# Reading a Thioredoxin Surface Through Changes in Its Binder

Consider the surface this binder is meant to cover. It is a patch of thioredoxin, a small protein best known for reducing disulfide bonds in other proteins. One side is a helix with acidic and polar side chains; beside it lie loops with greasy side chains and exposed backbone. What should a binder place against each part?

The target is thioredoxin from Gemella: MREITDKEFFELSKTDSVKVFDFWAPWCGPCRMLAPVLEEVAGEFSNIEFYKVNVDENQEAAGEFGIMSIPTLLIMKNGEVLEEKTGYQPKEALVELLSKF

The binder, a small protein of 94 residues, starts as: RRLREPITREDLLRLLGRFVRLEEAYPEGEAGYKLVFGRMQAARILAAYERSGTLRPADRRYAFKYDRLLARLAAAAGVDDDDISDEEIARALQ

Here is the predicted structure of the unmutated complex.
């Protein structure tokens, strides 16, 4: 999954495709556990783009969207938040969630 | 002490110190991760305040959200966060 900056997040989140943004940090154990799960899920949804935002280096997007904990997944399209999920998510929950898009 | 407008530099420094103290009470788990992340955001907010002399509306809302979170966690742990020390603030700025 591609790591992006705050600037790239603000640009990509406004496009018309469904995108998943993983807000994470290296010191966050559950974030590291979620990463391989997201890689598996990304392989099952060719219509959905997956990105990572490292909050140690990129803090503006998290602030703008009121994110208070990590990991947090924002599912976005056309500048709008379609879903927000905090904490670790098992593969089955993510597949069910993303099948709606 | 609860956060009130207008939010001052001293208020933001105390907020950071409250994070440091509560991280000791919640070293792991969901509360622990929220506290570490919240401290990072509070530090960003303080730095932005020091550069501009003002708080963005989003950052002001964040500060109040964190004040509520810290008050709730302090009460649940039986921790008094009214007497934040200069040392705790100094650690938060590292």
């Amino acid at each position: 999954m591609r790591e992006i900056t705050d600037k790239e997040f603000f640009e990509l989140s406004k496009t018309d495709s469904v995108k998943v943004f993983d807000f994470w940090a290296p010191w966050c154990g559950p974030c590291r556990m979620l990463a391989p799960v997201l890689e598996e899920v990304a392989g099952e949804f060719s219509n959905i783009e997956f990105y990572k935002v490292n909050v140690d280096e990129n803090q503006e997007a998290a602030g703008e969207f009121g994110i208070m904990s990590i990991p947090t997944l924002l599912i976005m399209k056309n500048g709008e938040v379609l879903e927000e999920k905090t904490g670790y998510q098992p593969k089955e929950a993510l597949v069910e969630l993303l099948s709606k898009f | 002490r609860r956060l009130r407008e207008p939010i001052t530099r001293e208020d933001l420094l105390r907020l950071l110190g409250r994070f440091v103290r509560l991280e000791e009470a919640y070293p792991e788990g969901e509360a622990g991760y929220k506290l570490v992340f919240g401290r990072m955001q509070a530090a960003r907010i303080l730095a932005a305040y020091e550069r501009s002399g003002t708080l963005r509306p989003a950052d002001r809302r964040y500060a109040f959200k964190y004040d509520r979170l810290l008050a709730r966690l302090a009460a649940a742990a039986g921790v008094d966060d009214d007497d934040i020390s200069d040392e705790e603030i100094a650690r938060a700025l590292q």

On the target, the helix contributes Gln59, Glu60, Ala62, Gly63, Glu64 and Phe65. The loops contribute Trp27 and Cys28, then Val55 and Asp56, then the run Gly66, Ile67, Met68, Ser69 and Ile70.

Nothing here was tested at the bench: the structures are computed, and so is every effect on binding. Each candidate is compared with the incumbent, the best design so far. The first incumbent is the starting design, for which the model finds no placement on the target that it trusts.

## Y33D

On the binder's second helix, position 33 changes from Tyr, large and aromatic, to Asp, small and negatively charged. Indicate whether Y33D raises, lowers, or preserves binding to the target.

Result: It is predicted to preserve it, and the incumbent stays.

Neither version has a trustworthy placement, so there are no contacts to compare. The near-tie says little about what position 33 would do once docked.

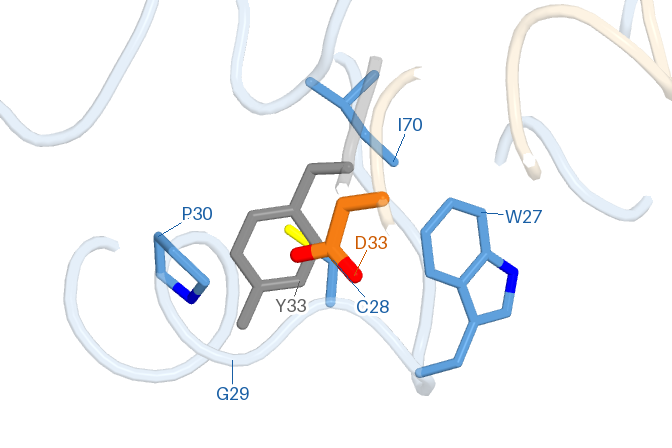
Close-up of Y33D, with the binder's old side chain in gray, the new one in orange, and the target's Trp27, Cys28, Gly29, Pro30 and Ile70 in blue. Throughout, dashed lines are the polar contacts of just the one model drawn; the discussion ignores those that don't recur across predictions.

## F37L

One helical turn further along, Phe37 becomes Leu: still greasy, but smaller and no longer aromatic. Does F37L strengthen the binding of the binder to the target?

Result: No, binding is predicted to get weaker, and the incumbent keeps Phe37.

Again both versions lack a reliable placement, and the contacts cannot explain the loss. It is a verdict on this change in this version of the binder only.

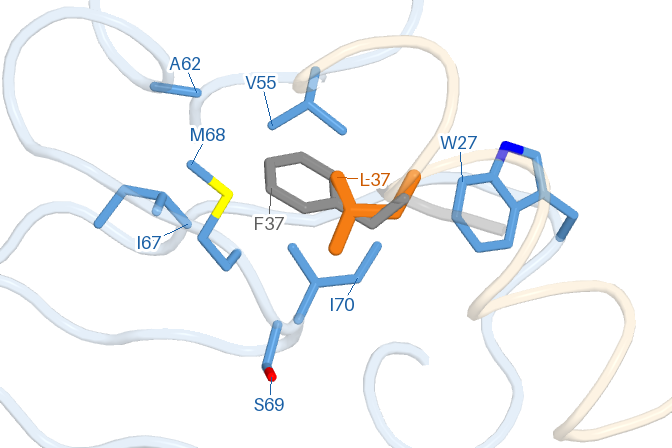
Close-up of F37L, drawn with the target's Trp27, Val55, Ala62, Ile67, Met68, Ser69 and Ile70.

## Y66M

On the binder's third helix, Tyr66 becomes Met, exchanging an aromatic ring with a hydroxyl for a flexible, greasy chain. True or false: the Y66M variant binds the target less tightly than the incumbent does.

Result: False; it is predicted to bind more tightly, and it becomes the new incumbent.

Tyr66 had no dependable contacts. Met66 now lightly touches the target's Met68. A greasy side chain probably suits a greasy neighbor, though so slight a contact may not account for the whole gain.

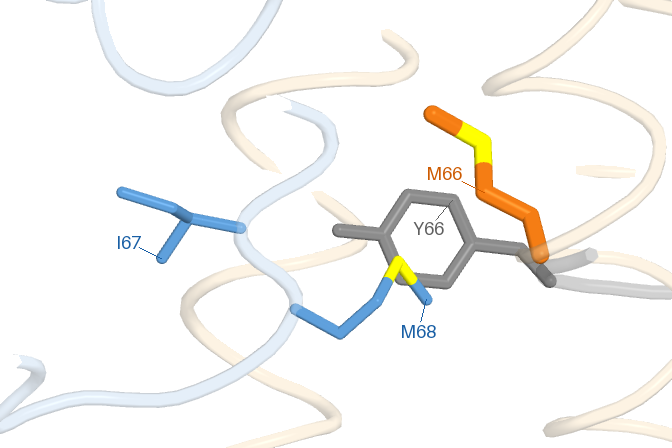
Close-up of Y66M, drawn with the target's Ile67 and Met68.

## A58Q

The incumbent now carries Met66. Also on the third helix, Ala58 becomes Gln, which is longer and polar. Indicate whether A58Q raises, lowers, or preserves binding to the target.

Result: It is predicted to lower it, so Ala58 stays.

Ala58 rests against the target's Glu64. Gln58 keeps that contact and adds a hydrogen bond to Glu64, while the binder's Met66 settles more fully against Met68. Elsewhere, the binder's Arg56 loses its salt bridge with the target's Glu60. Losing that pairing of opposite charges may cost more than the new contacts return.

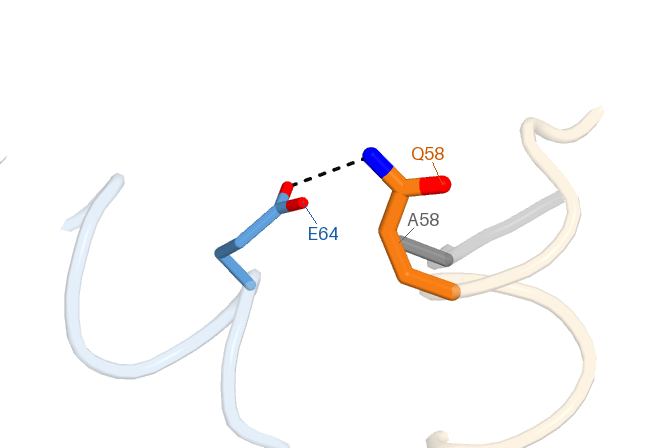
Close-up of A58Q, drawn with the target's Glu64.

## K65Q

Next to Met66, Lys65 becomes Gln: still polar, but shorter and uncharged. Does K65Q strengthen the binding of the binder to the target?

Result: No, binding is predicted to stay about the same, and the incumbent keeps Lys65.

The side chain of Lys65 hydrogen-bonds to the backbone of the target's Gly66 and lies along Met68. Gln65 does both and also touches Gly66, while the binder's Phe37 picks up Ile70. The likely lesson is that this spot needs a polar side chain more than a positive charge.

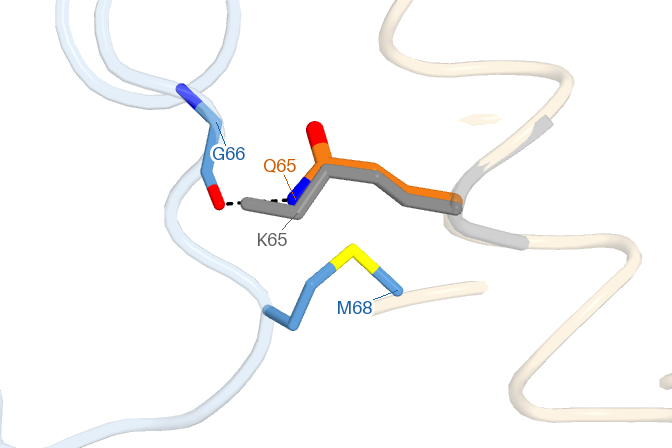
Close-up of K65Q, drawn with the target's Gly66 and Met68.

## R44S

Back on the second helix, Arg44 becomes Ser, which is much shorter and carries no charge. True or false: the R44S variant binds the target less tightly than the incumbent does.

Result: True, it is predicted to bind far less tightly, and Arg44 stays.

Arg44 covers the target's Gln59 and Glu60 and forms a salt bridge with Glu60. With Ser44, the model no longer finds a placement it trusts. Ser can neither supply the positive charge nor reach as far, which probably explains much of the loss.

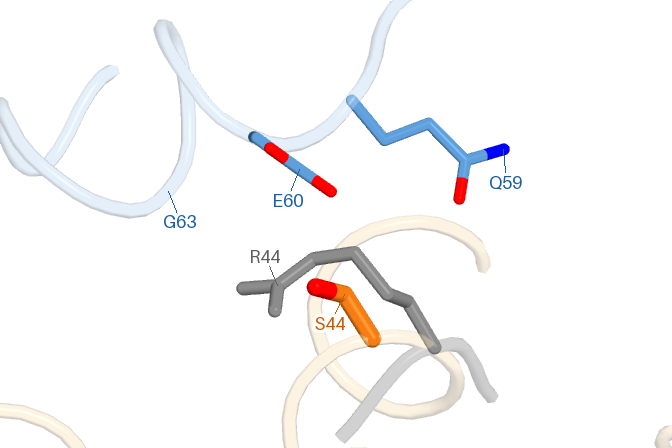
Close-up of R44S, drawn with the target's Gln59, Glu60 and Gly63.

## F37W

Phe37 now becomes Trp, a larger aromatic. Indicate whether F37W raises, lowers, or preserves binding to the target.

Result: It is predicted to lower it by a wide margin; the incumbent is unchanged.

In the incumbent, Phe37 nestles among the target's Val55, Ile67 and Met68. The Trp37 version has no reliable placement, so its contacts cannot be read. The added bulk may simply be too much for the space.

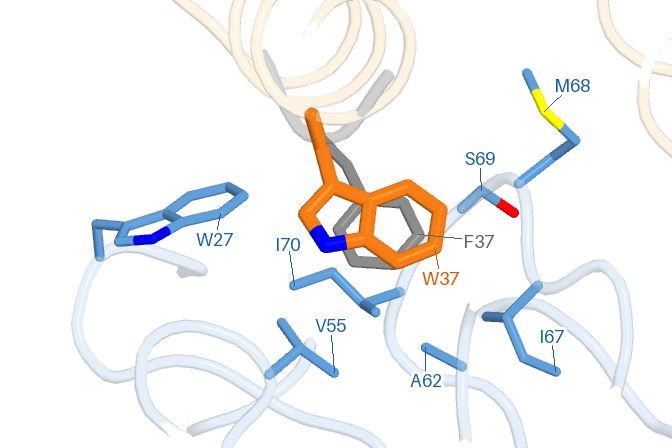
Close-up of F37W, drawn with the target's Trp27, Val55, Ala62, Ile67, Met68, Ser69 and Ile70.

## Q41L

One turn beyond position 37, Gln41 becomes Leu, similar in size but greasy. Does Q41L strengthen the binding of the binder to the target?

Result: No, binding is predicted to get much weaker, and Gln41 stays.

The side chain of Gln41 hydrogen-bonds to the backbone of the target's Gln59. Leu has no polar group with which to replace that bond, a likely reason for the drop. The model loses its confident placement altogether.

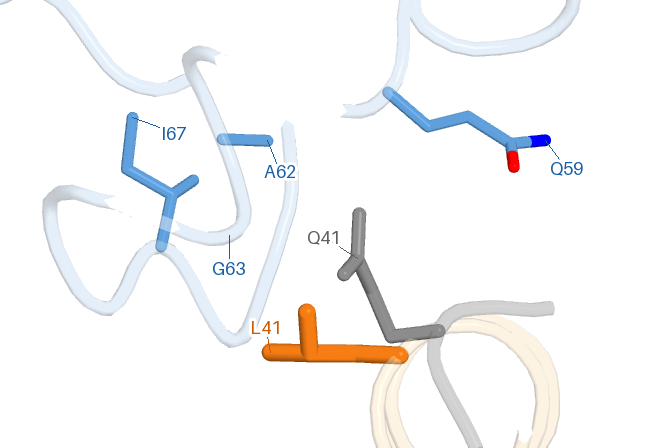
Close-up of Q41L, drawn with the target's Gln59, Ala62, Gly63 and Ile67.

## F37Y

Position 37 changes again, this time from Phe to Tyr, which adds one hydroxyl to the ring. True or false: the F37Y variant binds the target less tightly than the incumbent does.

Result: True, it is predicted to bind less tightly, and Phe37 remains.

Tyr37 still meets the target's Val55 and Met68 but loses Ile67. The binder's Lys65 gains a contact with Gly66, evidently not enough to compensate. A polar hydroxyl probably sits poorly in such greasy surroundings.

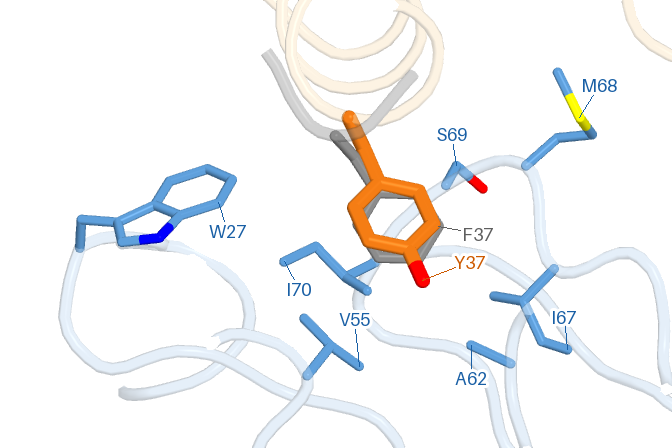
Close-up of F37Y, drawn with the target's Trp27, Val55, Ala62, Ile67, Met68, Ser69 and Ile70.

## Y33F

At position 33, Tyr becomes Phe, the same ring without its hydroxyl. Indicate whether Y33F raises, lowers, or preserves binding to the target.

Result: It is predicted to lower it, so the incumbent keeps Tyr33.

Tyr33 lies against the target's Trp27 and Pro30, while the Phe33 version has no dependable placement. Losing the polar group may matter, but Tyr33 shows no hydrogen bond here, so the contacts leave the cause open.

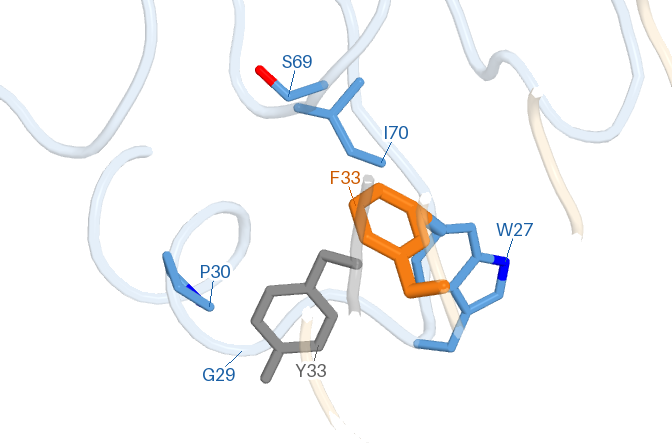
Close-up of Y33F, drawn with the target's Trp27, Gly29, Pro30, Ser69 and Ile70.

## F37L, with Met66 in place

The change from Phe37 to Leu returns, now in an incumbent that carries Met66 instead of Tyr66. Does F37L strengthen the binding of the binder to the target?

Result: Yes, it is predicted to strengthen binding greatly, and Leu37 joins Met66 in the new incumbent.

Leu37 keeps all three of Phe37's contacts, with the target's Val55, Ile67 and Met68, and adds Ser69. A compact, greasy, nonaromatic side chain seems to suit this pocket better than Phe, Tyr or Trp. The same change looked harmful beside Tyr66, so its value appears to depend on the rest of the binder.

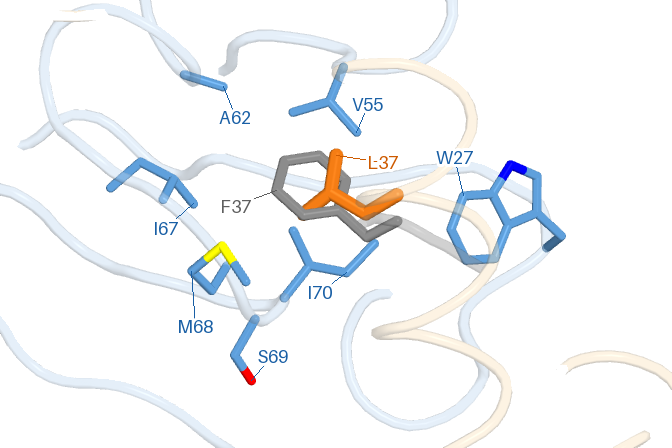
Close-up of F37L in the Met66 background, drawn with the target's Trp27, Val55, Ala62, Ile67, Met68, Ser69 and Ile70.

## Y62V

On the third helix, Tyr62 becomes Val, small and greasy, with neither ring nor hydroxyl. True or false: the Y62V variant binds the target less tightly than the incumbent does.

Result: True, it is predicted to bind less tightly, and Tyr62 stays.

Tyr62 spans the target's Gly63, Gly66, Ile67 and Met68, and its side chain hydrogen-bonds to the backbone of Ile67. Val62 keeps only Gly63. The binder's Leu69 also lets go of Met68, while its Tyr33 gains a hydrogen bond to the backbone of Gly29. Val is probably too small, and too lacking in polarity, to do Tyr's work.

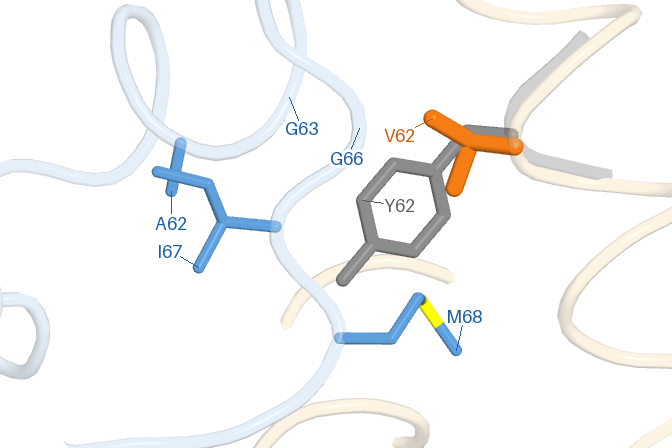
Close-up of Y62V, drawn with the target's Ala62, Gly63, Gly66, Ile67 and Met68.

## Y33D, with Leu37 and Met66 in place

Tyr33 is again exchanged for Asp, now in an incumbent with Leu37 and Met66. Indicate whether Y33D raises, lowers, or preserves binding to the target.

Result: It is predicted to raise it, and Asp33 enters the new incumbent.

Tyr33 touches the target's Trp27 and Pro30; Asp33 touches only Trp27. Fewer contacts accompany a better prediction, so contacts alone do not explain the gain. Since Phe33 fared worse than Tyr33, a polar group may be welcome here, but that remains a tentative reading.

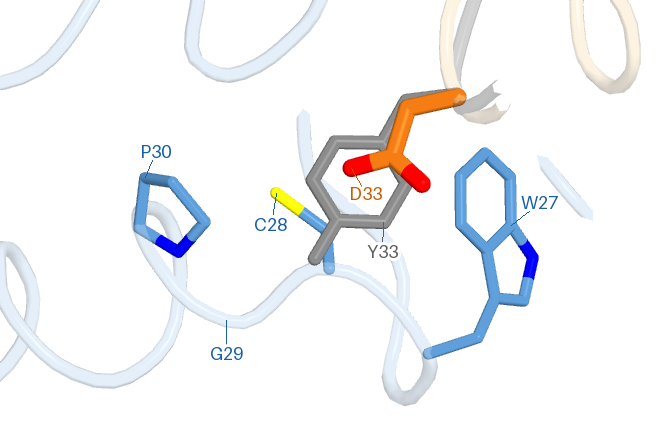
Close-up of Y33D in the Leu37 and Met66 background, drawn with the target's Trp27, Cys28, Gly29 and Pro30.

## L69I

Near the far end of the interface on the third helix, Leu69 becomes Ile, equally greasy but branched differently. Does L69I strengthen the binding of the binder to the target?

Result: No, binding is predicted to get weaker, and Leu69 stays.

Both side chains rest against the target's Met68. The contacts do not separate them, so the reason is unresolved.

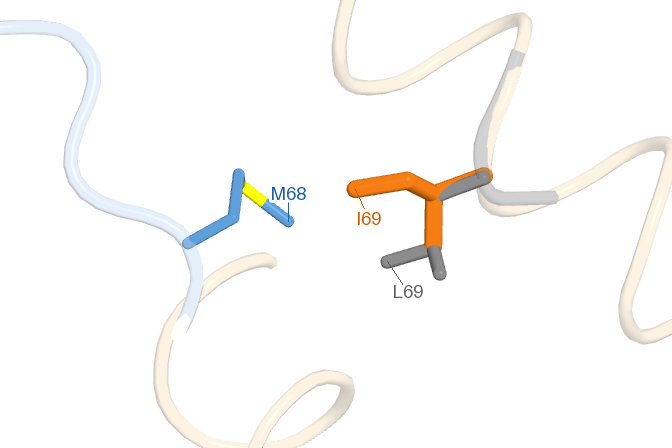
Close-up of L69I, drawn with the target's Met68.

## M66F

Met66 becomes Phe, trading a flexible greasy chain for a rigid aromatic ring. True or false: the M66F variant binds the target less tightly than the incumbent does.

Result: False; binding is predicted to be roughly equal, and the incumbent keeps Met66.

Met66 only grazes the target's Met68, whereas Phe66 makes fuller contact with it. That extra contact brings no clear benefit. Position 66 seems to accept either greasy shape.

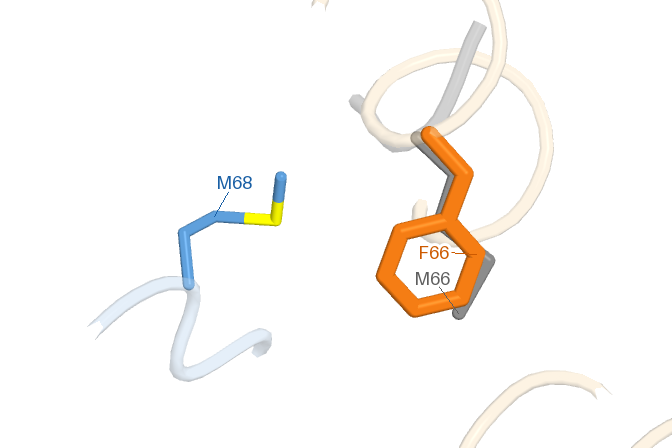
Close-up of M66F, drawn with the target's Met68.

## M40H

On the second helix, Met40 becomes His, a more polar side chain with a ring. Indicate whether M40H raises, lowers, or preserves binding to the target.

Result: It is predicted to lower it severely, and Met40 stays.

Met40 lies against the target's Asp56. With His40 the trusted placement disappears, leaving no new contacts to inspect. His may not replace Met's flexible, greasy contact, but the evidence goes no further.

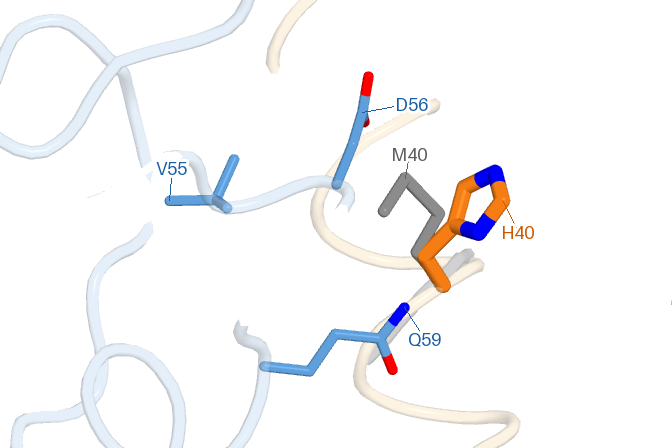
Close-up of M40H, with the variant laid onto the earlier design's pose and the target's Val55, Asp56 and Gln59 drawn.

## The design that remains

The overall best is the last incumbent, which differs from the start by Y33D/F37L/Y66M. It is predicted to bind far better than the starting design, and the model is confident of its placement.

The final binder sequence is: RRLREPITREDLLRLLGRFVRLEEAYPEGEAGDKLVLGRMQAARILAAYERSGTLRPADRRYAFKMDRLLARLAAAAGVDDDDISDEEIARALQ

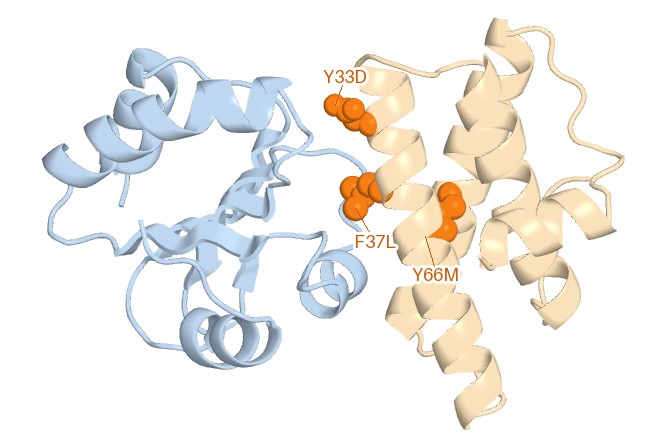
The whole final complex, with the target in pale blue, the binder in pale orange, and the side chains that differ from the start as orange spheres.

## What this target wants from a binder

What do the predictions favor? Against the greasy loops, they favor a compact, greasy side chain at binder position 37, where Leu meets the target's Val55, Ile67, Met68 and Ser69. Trp, and to a lesser degree Tyr, are best avoided there. Leu's advantage over Phe appears only once Met66 is present.

Against the target's helix, they favor Arg44, whose positive charge pairs with Glu60, and Gln41, whose side chain bonds to the backbone of Gln59. Short or greasy replacements look costly. Binder Arg56 also pairs with Glu60 and Glu64 in the final design; it was never changed directly, but A58Q suggests its charge pairing is worth protecting.

On the third helix, Tyr62 combines broad contact with a hydrogen bond, and Val is a poor substitute. Position 65 wants a polar side chain that reaches the backbone of Gly66; Lys and Gln look equivalent. Position 66 accepts Met or Fhe-sized greasy groups, and position 69 prefers Leu to Ile for reasons the contacts do not show.

Two positions call for caution. Met40 is favored over His, beside Asp56. At position 33, near Trp27, Asp is favored in the final background and Phe is not, yet Asp made no difference in the starting design. A change is best judged again when its surroundings change.